Substitutions in a nanobody against a RelE toxin

The target was the addiction module toxin RelE from an unclassified Candidatus Omnitrophota.

Target sequence: MYNLEISPSAFKYLEQLTKKHKNVADRIAYSLDRLRTEPLMGKKLMGELKGLRSLRVGDYRVIYCVVARKILIQVIKIGHRREIYT

Starting nanobody, numbered sequentially along the chain: QVQLVESGGGLVQAGGSLRLSCAASGSISSIETMGWYRQAPGKERELVAAIYTKAGLLYYADSVKGRFTISRDNAKNTVYLQMNSLKPEDTAVYYCAARLSLSPDKYWGQGTQVTVSS

Predicted complex (target, then binder):
């Protein structure tokens, strides 16, 4: 089972989302918890984001990477699908 | 309302270990995050480690990554900070904090002193 770590920016985003849209934040949290047993379920990213994966949660996206050597998932960014890749 | 009670601080030599505990009571089902902050004399309070309770999602400041481990015992409503390989610069008052859903404010414990001697 993988551990989850989160970047400062993604942590702040999730806290803000929890305050404003708790149900969405809970869905994101639930989907992130699934990564602990299904680390590869997010879509592989290409180009400048090669090595990262994108997990879809409704209109939101979670950008993460898998550090298999450490049995670790690093959540890099969380955002709305229209904004996440800018 | 949430009450937070820290324990486990003390004096330790450099290279040593301490385990901090933070027991939460009250309206604990609404806690979204729990974590540890620290404040050294003359410095701002800084976030050291945190857990997002619904996902077990862990945050660590770069200065403690690999040395500190945050964990939670849901049955006891307690969050722990295992501090290994302690350095003099880890000397600070360590505060437990919780953020509730729909609240902009954090709840704080009273703090526990950690002193690391060279």
């Amino acid at each position: 089972m993988y551990n989850l770590e989160i970047s400062p920016s993604a942590f702040k985003y999730l806290e803000q989302l929890t305050k404003k849209h708790k149900n969405v934040a809970d869905r994101i949290a639930y989907s992130l918890d699934r990564l602990r047993t299904e680390p590869l379920m997010g879509k592989k990213l290409m180009g400048e984001l090669k090595g990262l994966r994108s997990l879809r949660v409704g209109d939101y996206r979670v950008i993460y990477c898998v550090v298999a050597r450490k049995i670790l998932i690093q959540v890099i960014k969380i955002g709305h699908r229209r904004e996440i890749y800018t | 309302q949430v009450q937070l009670v820290e324990s486990g601080g003390g004096l330790v030599q450099a290279g040593g270990s301490l385990r901090l505990s933070c027991a939460a009571s009250g309206s604990i089902s609404s806690i979204e995050t729990m974590g540890w902050y620290r404040q050294a004399p003359g410095k701002e309070r800084e976030l050291v480690a945190a857990i997002y309770t619904k996902a077990g999602l862990l945050y660590y400041a770069d200065s403690v990554k690999g040395r500190f481990t945050i964990s939670r015992d849901n049955a006891k409503n307690t969050v722990y900070l295992q501090m290994n390989s302690l350095k003099p610069e880890d000397t600070a008052v360590y505060y437990c904090a919780a953020r509730l859903s729909l609240s902009p404010d954090k709840y704080w414990g009273q703090g526990t002193q950690v002193t690391v001697s060279s």

Nothing was tested at the bench, so all structures and effects on binding are model predictions.

The first round changed the binder's Tyr59 to Gln, in CDR2. The starting design could not be placed reliably on the target, so the tyrosine had no known partners. Once the substitution was made, the predicted interaction stayed about as it was in the parent sequence, meaning the best design so far. Placement remained uncertain, and the glutamine was not kept.

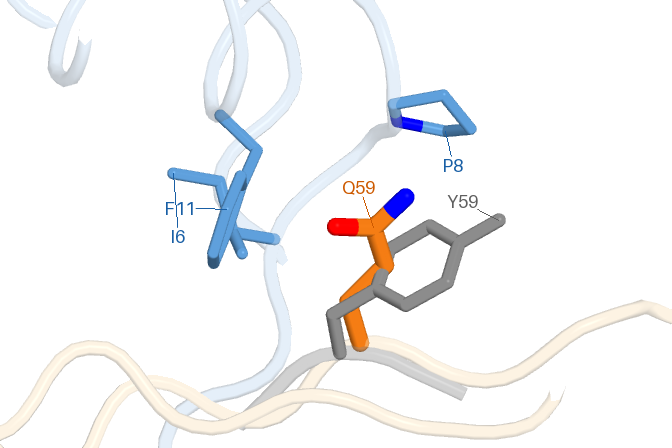
Tyr59 to Gln near target Ile6, Pro8 and Phe11, with the old side chain gray, the new one orange and target residues blue. These views use one predicted model apiece and draw its polar contacts as dashes; the discussion ignores those that don't recur across predictions.

Round two tried Tyr59 to Asp at the same spot. This made for a worse predicted binder and was dropped. No contacts could be trusted, but since neutral glutamine was tolerated, the negative charge or shorter reach may have been the cost.

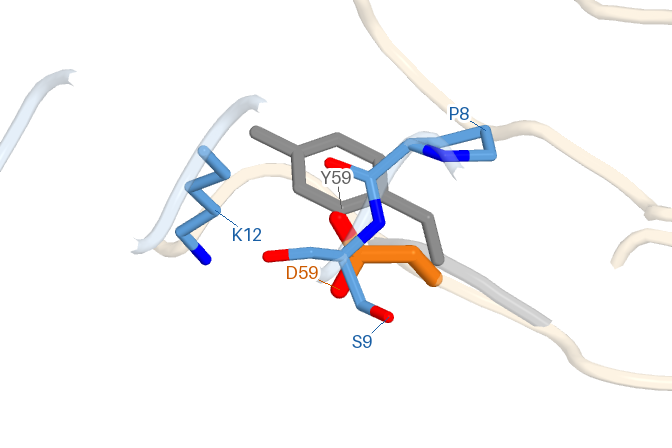
Tyr59 to Asp, with the old binder laid onto the new pose, near target Pro8, Ser9 and Lys12.

Round three changed Leu57 to Ile, another CDR2 residue with unknown partners. Modelled interaction with the target was essentially unaffected, and leucine stayed. The two side chains match in size and are both hydrophobic, which may be why.

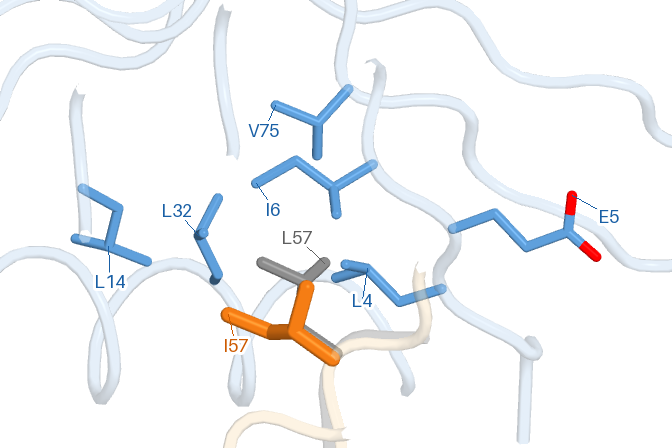
Leu57 to Ile near target Leu4, Ile6, Leu14 and Leu32.

Round four combined Lys54 to Leu and Leu57 to Ala in CDR2 with Arg99 to Gln in CDR3, none of which had established contacts. The predicted interaction was undermined, and all were discarded. Two positive charges and some hydrophobic bulk went at once, so no single substitution could be blamed.

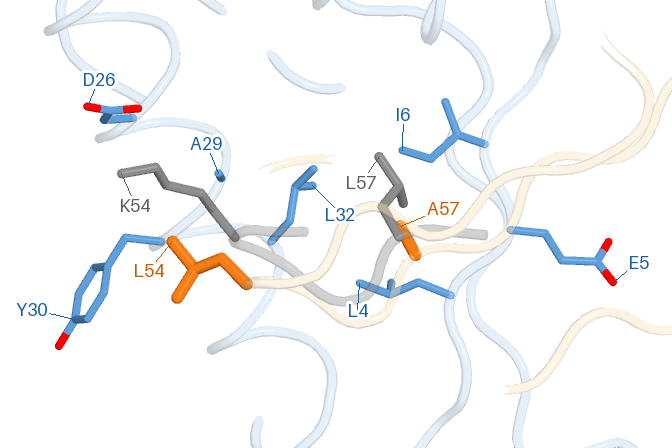
Leu57 to Ala and Lys54 to Leu near target Leu4, Ile6, Asp26 and Tyr30.

Round five returned to the unplaced leucine with Leu57 to Phe. The model made this a worse binder, so it was left behind. Given that isoleucine was tolerated, a rigid ring may have been too bulky, though there was no dependable structure to confirm it.

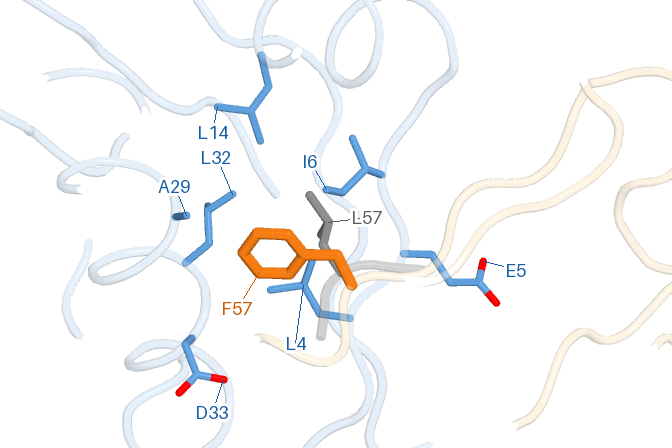
Leu57 to Phe near target Ile6, Leu14, Ala29 and Leu32.

Round six tried Gly56 to Leu, adding a side chain at a CDR2 position whose surroundings were unresolved. Predicted binding was about the same, and the parent sequence stood. The loop apparently did not depend on glycine's flexibility here.

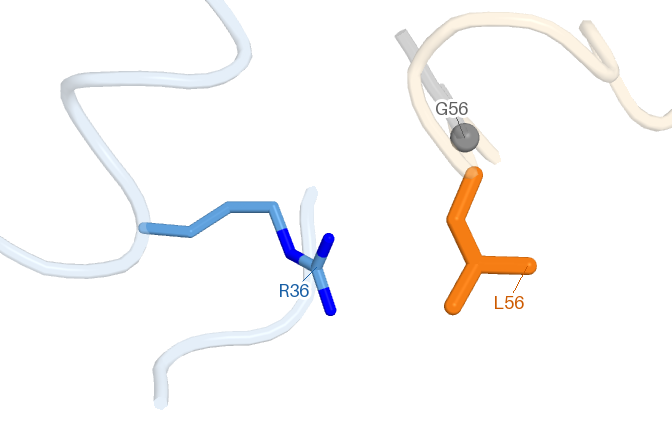
Gly56 to Leu near target Arg36.

Round seven paired Tyr52 to His in CDR2 with Ser101 to Asn in CDR3, again without known partners. With both in place, the computed interaction weakened and the pair was rejected. The binder still had no settled position, leaving the loss unexplained.

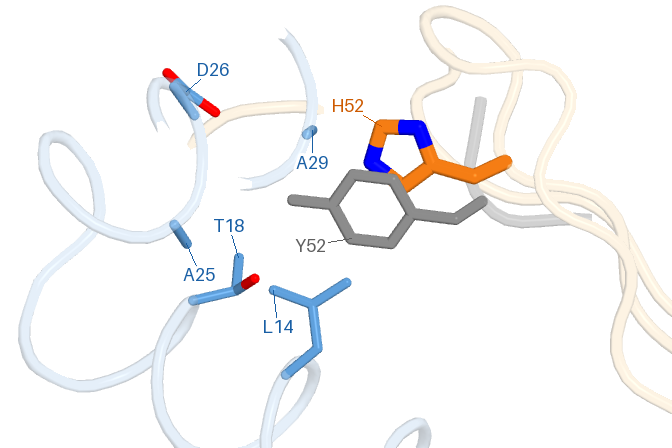
Tyr52 to His near target Leu14, Thr18 and Asp26.

Round eight made Glu32 to Ser in CDR1, plus Ala50 to Ser and Tyr59 to Phe in CDR2. What the original residues touched was unclear. The set made for a poorer predicted binder and was not kept, and no reliable contacts showed which part was responsible.

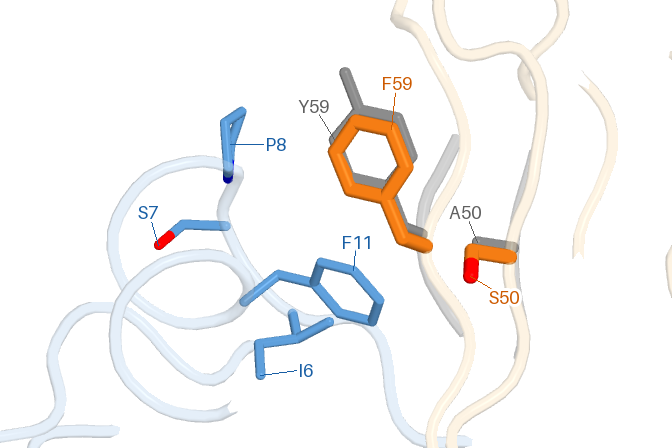
Tyr59 to Phe and Ala50 to Ser near target Ile6, Ser7, Pro8 and Phe11.

Round nine joined Gly56 to Leu with Leu58 to Gly, in the same unplaced stretch of CDR2. Interaction was disfavoured in the model, and the parent sequence remained. Because Gly56 to Leu alone was neutral, suspicion fell on Gly58, which could have made the backbone too flexible.

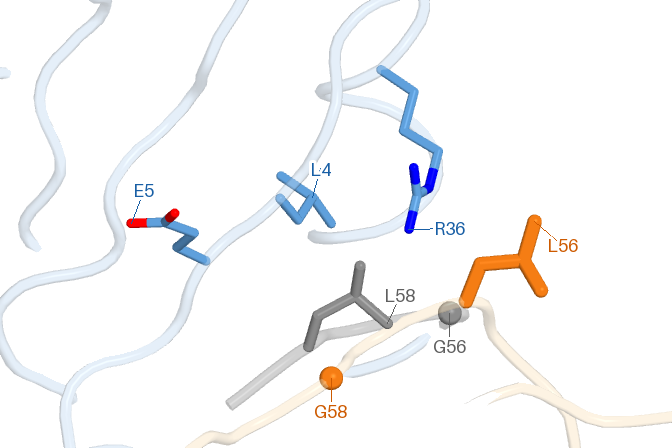
Leu58 to Gly and Gly56 to Leu near target Leu4, Glu5 and Arg36.

Round ten tested Tyr59 to Phe alone, removing a hydroxyl with no assigned partner. The predicted interaction was preserved, and the substitution was not adopted. The hydroxyl seemed dispensable, which suggested that round eight's loss involved one or both serines.

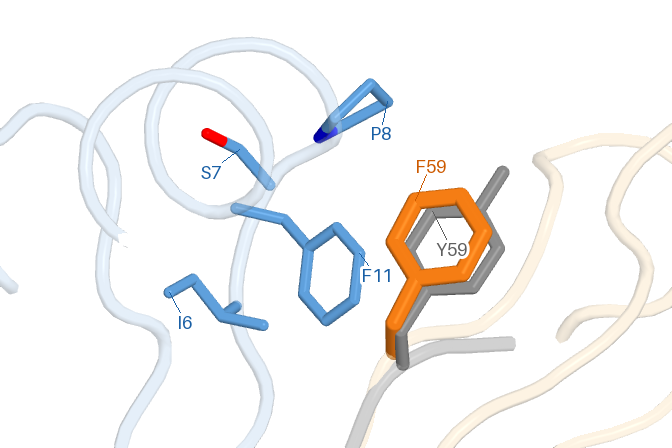
Tyr59 to Phe near target Ile6, Ser7, Pro8 and Phe11.

Round eleven changed Leu57 to Tyr, with the leucine's neighbours still unknown. This gave a worse modelled binder and was dropped. Both aromatic rings tried here had now lost ground, consistent with limited room, although the docking stayed doubtful.

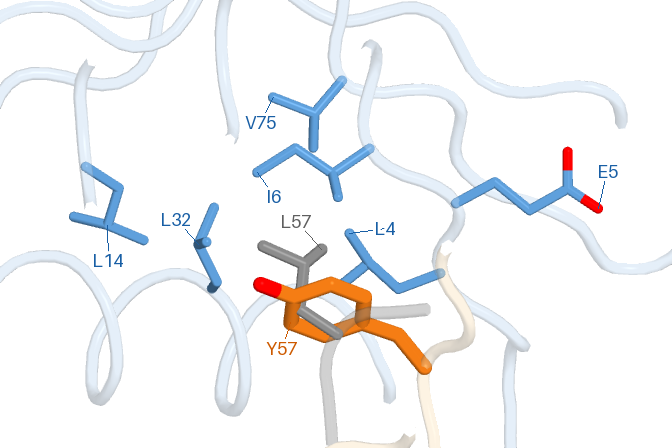
Leu57 to Tyr near target Leu4, Ile6, Leu14 and Leu32.

Round twelve combined Tyr52 to Ser, Gly56 to Leu and Leu58 to Tyr, all CDR2 positions without dependable contacts. Binding was predicted to suffer, so none went forward. Leu56 had been harmless alone, but the effects at 52 and 58 could not be separated.

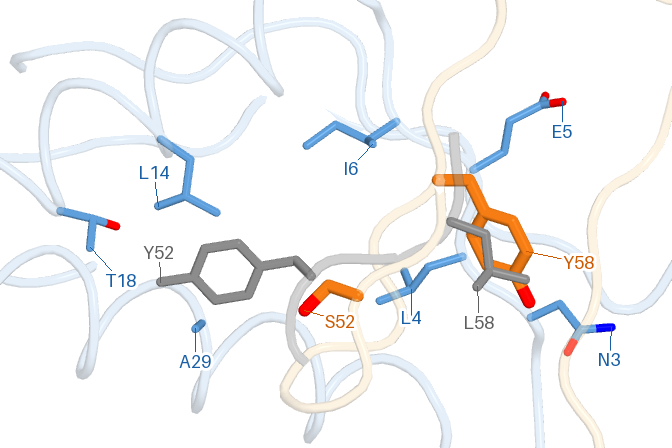
Leu58 to Tyr and Tyr52 to Ser near target Leu4, Glu5, Leu14 and Thr18.

Round thirteen changed Thr33 to Ile in CDR1, where the threonine's partners were likewise unknown. Once it was made, the predicted interaction was strengthened, and this became the parent sequence. The binder now took a credible position, with Ile33 resting against target Phe11 and Glu15. Isoleucine keeps threonine's branched shape but trades the hydroxyl for more hydrocarbon, which probably suited the phenyl ring and the nonpolar stem of the glutamate.

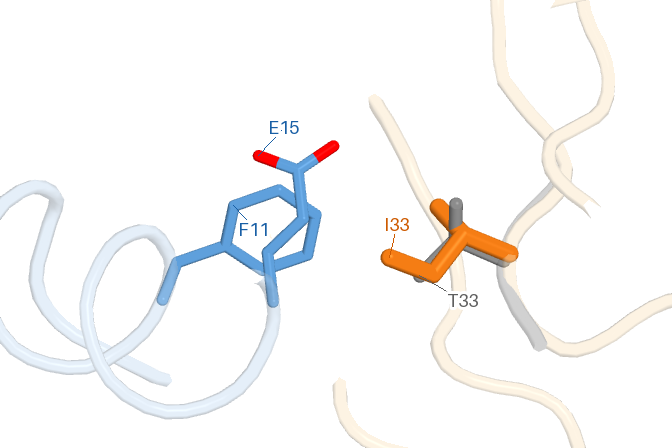
Thr33 to Ile near target Phe11 and Glu15.

Round fourteen tried Glu32 to Arg next door. The glutamate had lain against target Thr18 and hydrogen bonded to it, and had formed a salt bridge with target Lys22 while sitting near the like charge of target Asp26. The reversal made for a far better predicted binder and was carried forward. Arg32 still touched Thr18, but now formed a salt bridge with Asp26 and had Lys22 as its like-charged neighbour.

Trading one salt bridge for another did not obviously explain so large a gain, and nearby shifts may have mattered. Binder Tyr52 left Thr18, met target Ala25 and hydrogen bonded to the side chain and backbone of Asp26. Binder Lys54 lost its own bridge to Asp26 but also escaped the repulsion of Lys22.

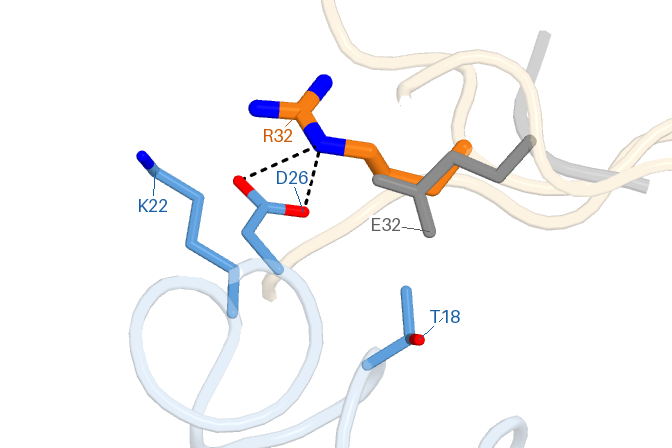
Glu32 to Arg near target Thr18, Lys22 and Asp26.

Round fifteen paired Leu57 to Val with Ser101 to Gly. The leucine had nestled against target Ile6, Ala29 and Leu32, and the serine against target Lys22. Interaction was favoured in the model, and both joined the parent sequence. Val57 kept Ala29 and Leu32 but lost Ile6, while Gly101 only grazed Thr18 and Lys22. Binder Arg32 gained contact with Lys22, binder Tyr52 regained Thr18, and binder Lys54 lost a backbone hydrogen bond to target Tyr30. Smaller residues may have let the loops settle more comfortably, but neither substitution was tested alone.

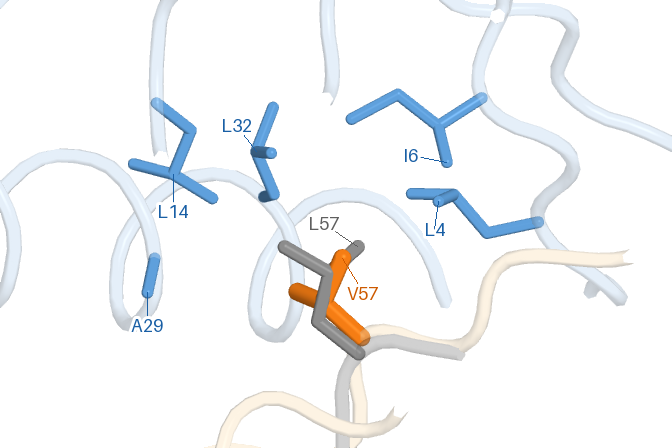
Leu57 to Val near target Leu4, Ile6, Leu14, Ala29 and Leu32.

Round sixteen made Tyr52 to Val, Lys54 to Leu and Gly56 to Asp. The tyrosine had spanned target Leu14, Thr18, Ala25, Asp26 and Ala29, with its hydrogen bonds to Asp26. The lysine had leaned on target Asp26 and Tyr30, and the glycine had only brushed target Asp33 and Arg36. With these substitutions the predicted interaction was strengthened, and all were kept.

Val52 now sat against target Phe11 and Leu14, Leu54 covered target Asp26, Ala29 and Tyr30, and Asp56 made a backbone hydrogen bond to Arg36. Binder Ala55 also gained such a bond to Arg36 and touched Asp33, while Val57 moved from Ala29 to target Leu4. Binder Arg32 lost its packing with Lys22, and binder Ser103 lost a backbone bond with target Lys19. A closer hydrophobic fit along the target's helices plausibly outweighed the lost hydrogen bonds, though the credit belonged to the group. Leu54 had also appeared in round four's losing set, so its own worth stayed uncertain.

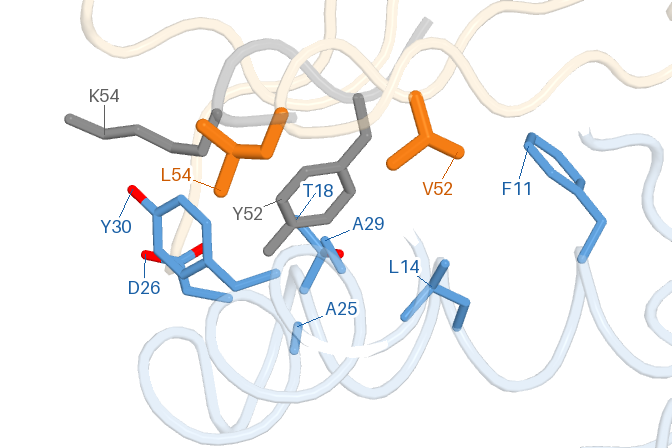
Tyr52 to Val and Lys54 to Leu near target Phe11, Leu14, Asp26, Ala29 and Tyr30.

Round seventeen changed Leu100 to Ile in CDR3, where the leucine only skimmed target Thr18. This made for an essentially unchanged predicted binder and was not adopted. Isoleucine skimmed Thr18 too, so there was probably little contact to gain or lose.

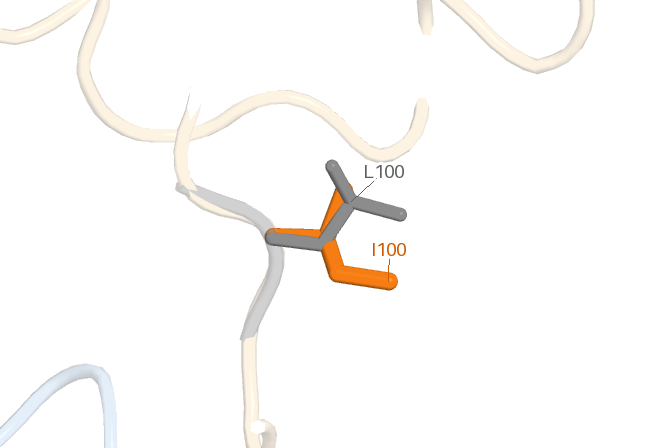
Leu100 to Ile, with no target residue close enough to be drawn.

The best design was therefore the one from round sixteen, predicted to be far better than the start and with a confidently modelled interface. It carried Glu32 to Arg, Thr33 to Ile, Tyr52 to Val, Lys54 to Leu, Gly56 to Asp, Leu57 to Val and Ser101 to Gly.

Final sequence: QVQLVESGGGLVQAGGSLRLSCAASGSISSIRIMGWYRQAPGKERELVAAIVTLADVLYYADSVKGRFTISRDNAKNTVYLQMNSLKPEDTAVYYCAARLGLSPDKYWGQGTQVTVSS

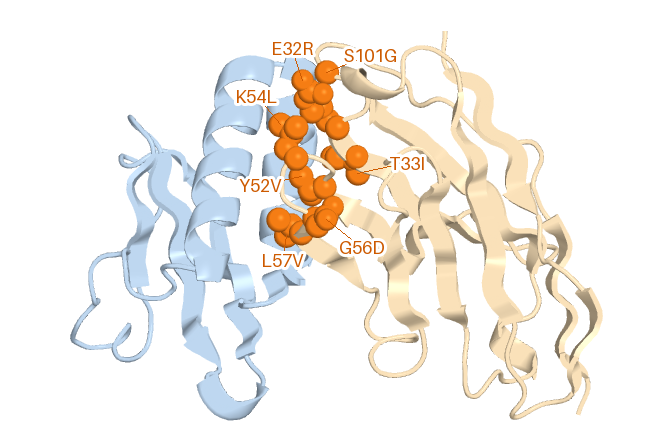
The final complex, with the target pale blue, the binder pale orange and side chains that differ from the start as orange spheres.

For this target, the predictions favoured a hydrophobic centre around its Phe11, formed by binder Ile33, Leu47, Ala50, Val52 and Tyr59, with Leu54 lying along the helix at target Ala29 and Tyr30. They favoured a compact aliphatic residue at binder position 57, facing target Leu4 and Ile6. Binder Leu58 made backbone hydrogen bonds to those same residues, much like a paired strand, and binder Ala55 and Asp56 added backbone bonds to target Arg36.

Around that centre, the models favoured positive side chains facing the target's acids: binder Arg32 at Asp26, the clearest single gain, and binder Arg99 and Lys106 at Glu15. Binder Leu102 further anchored CDR3 through a backbone bond with target Thr18 and contact with target Lys20 and Lys22. The things to avoid in the binder were glutamate at 32 and threonine at 33 and, on less certain evidence from before the binder had settled, aromatic rings at 57, aspartate at 59 and probably glycine at 58.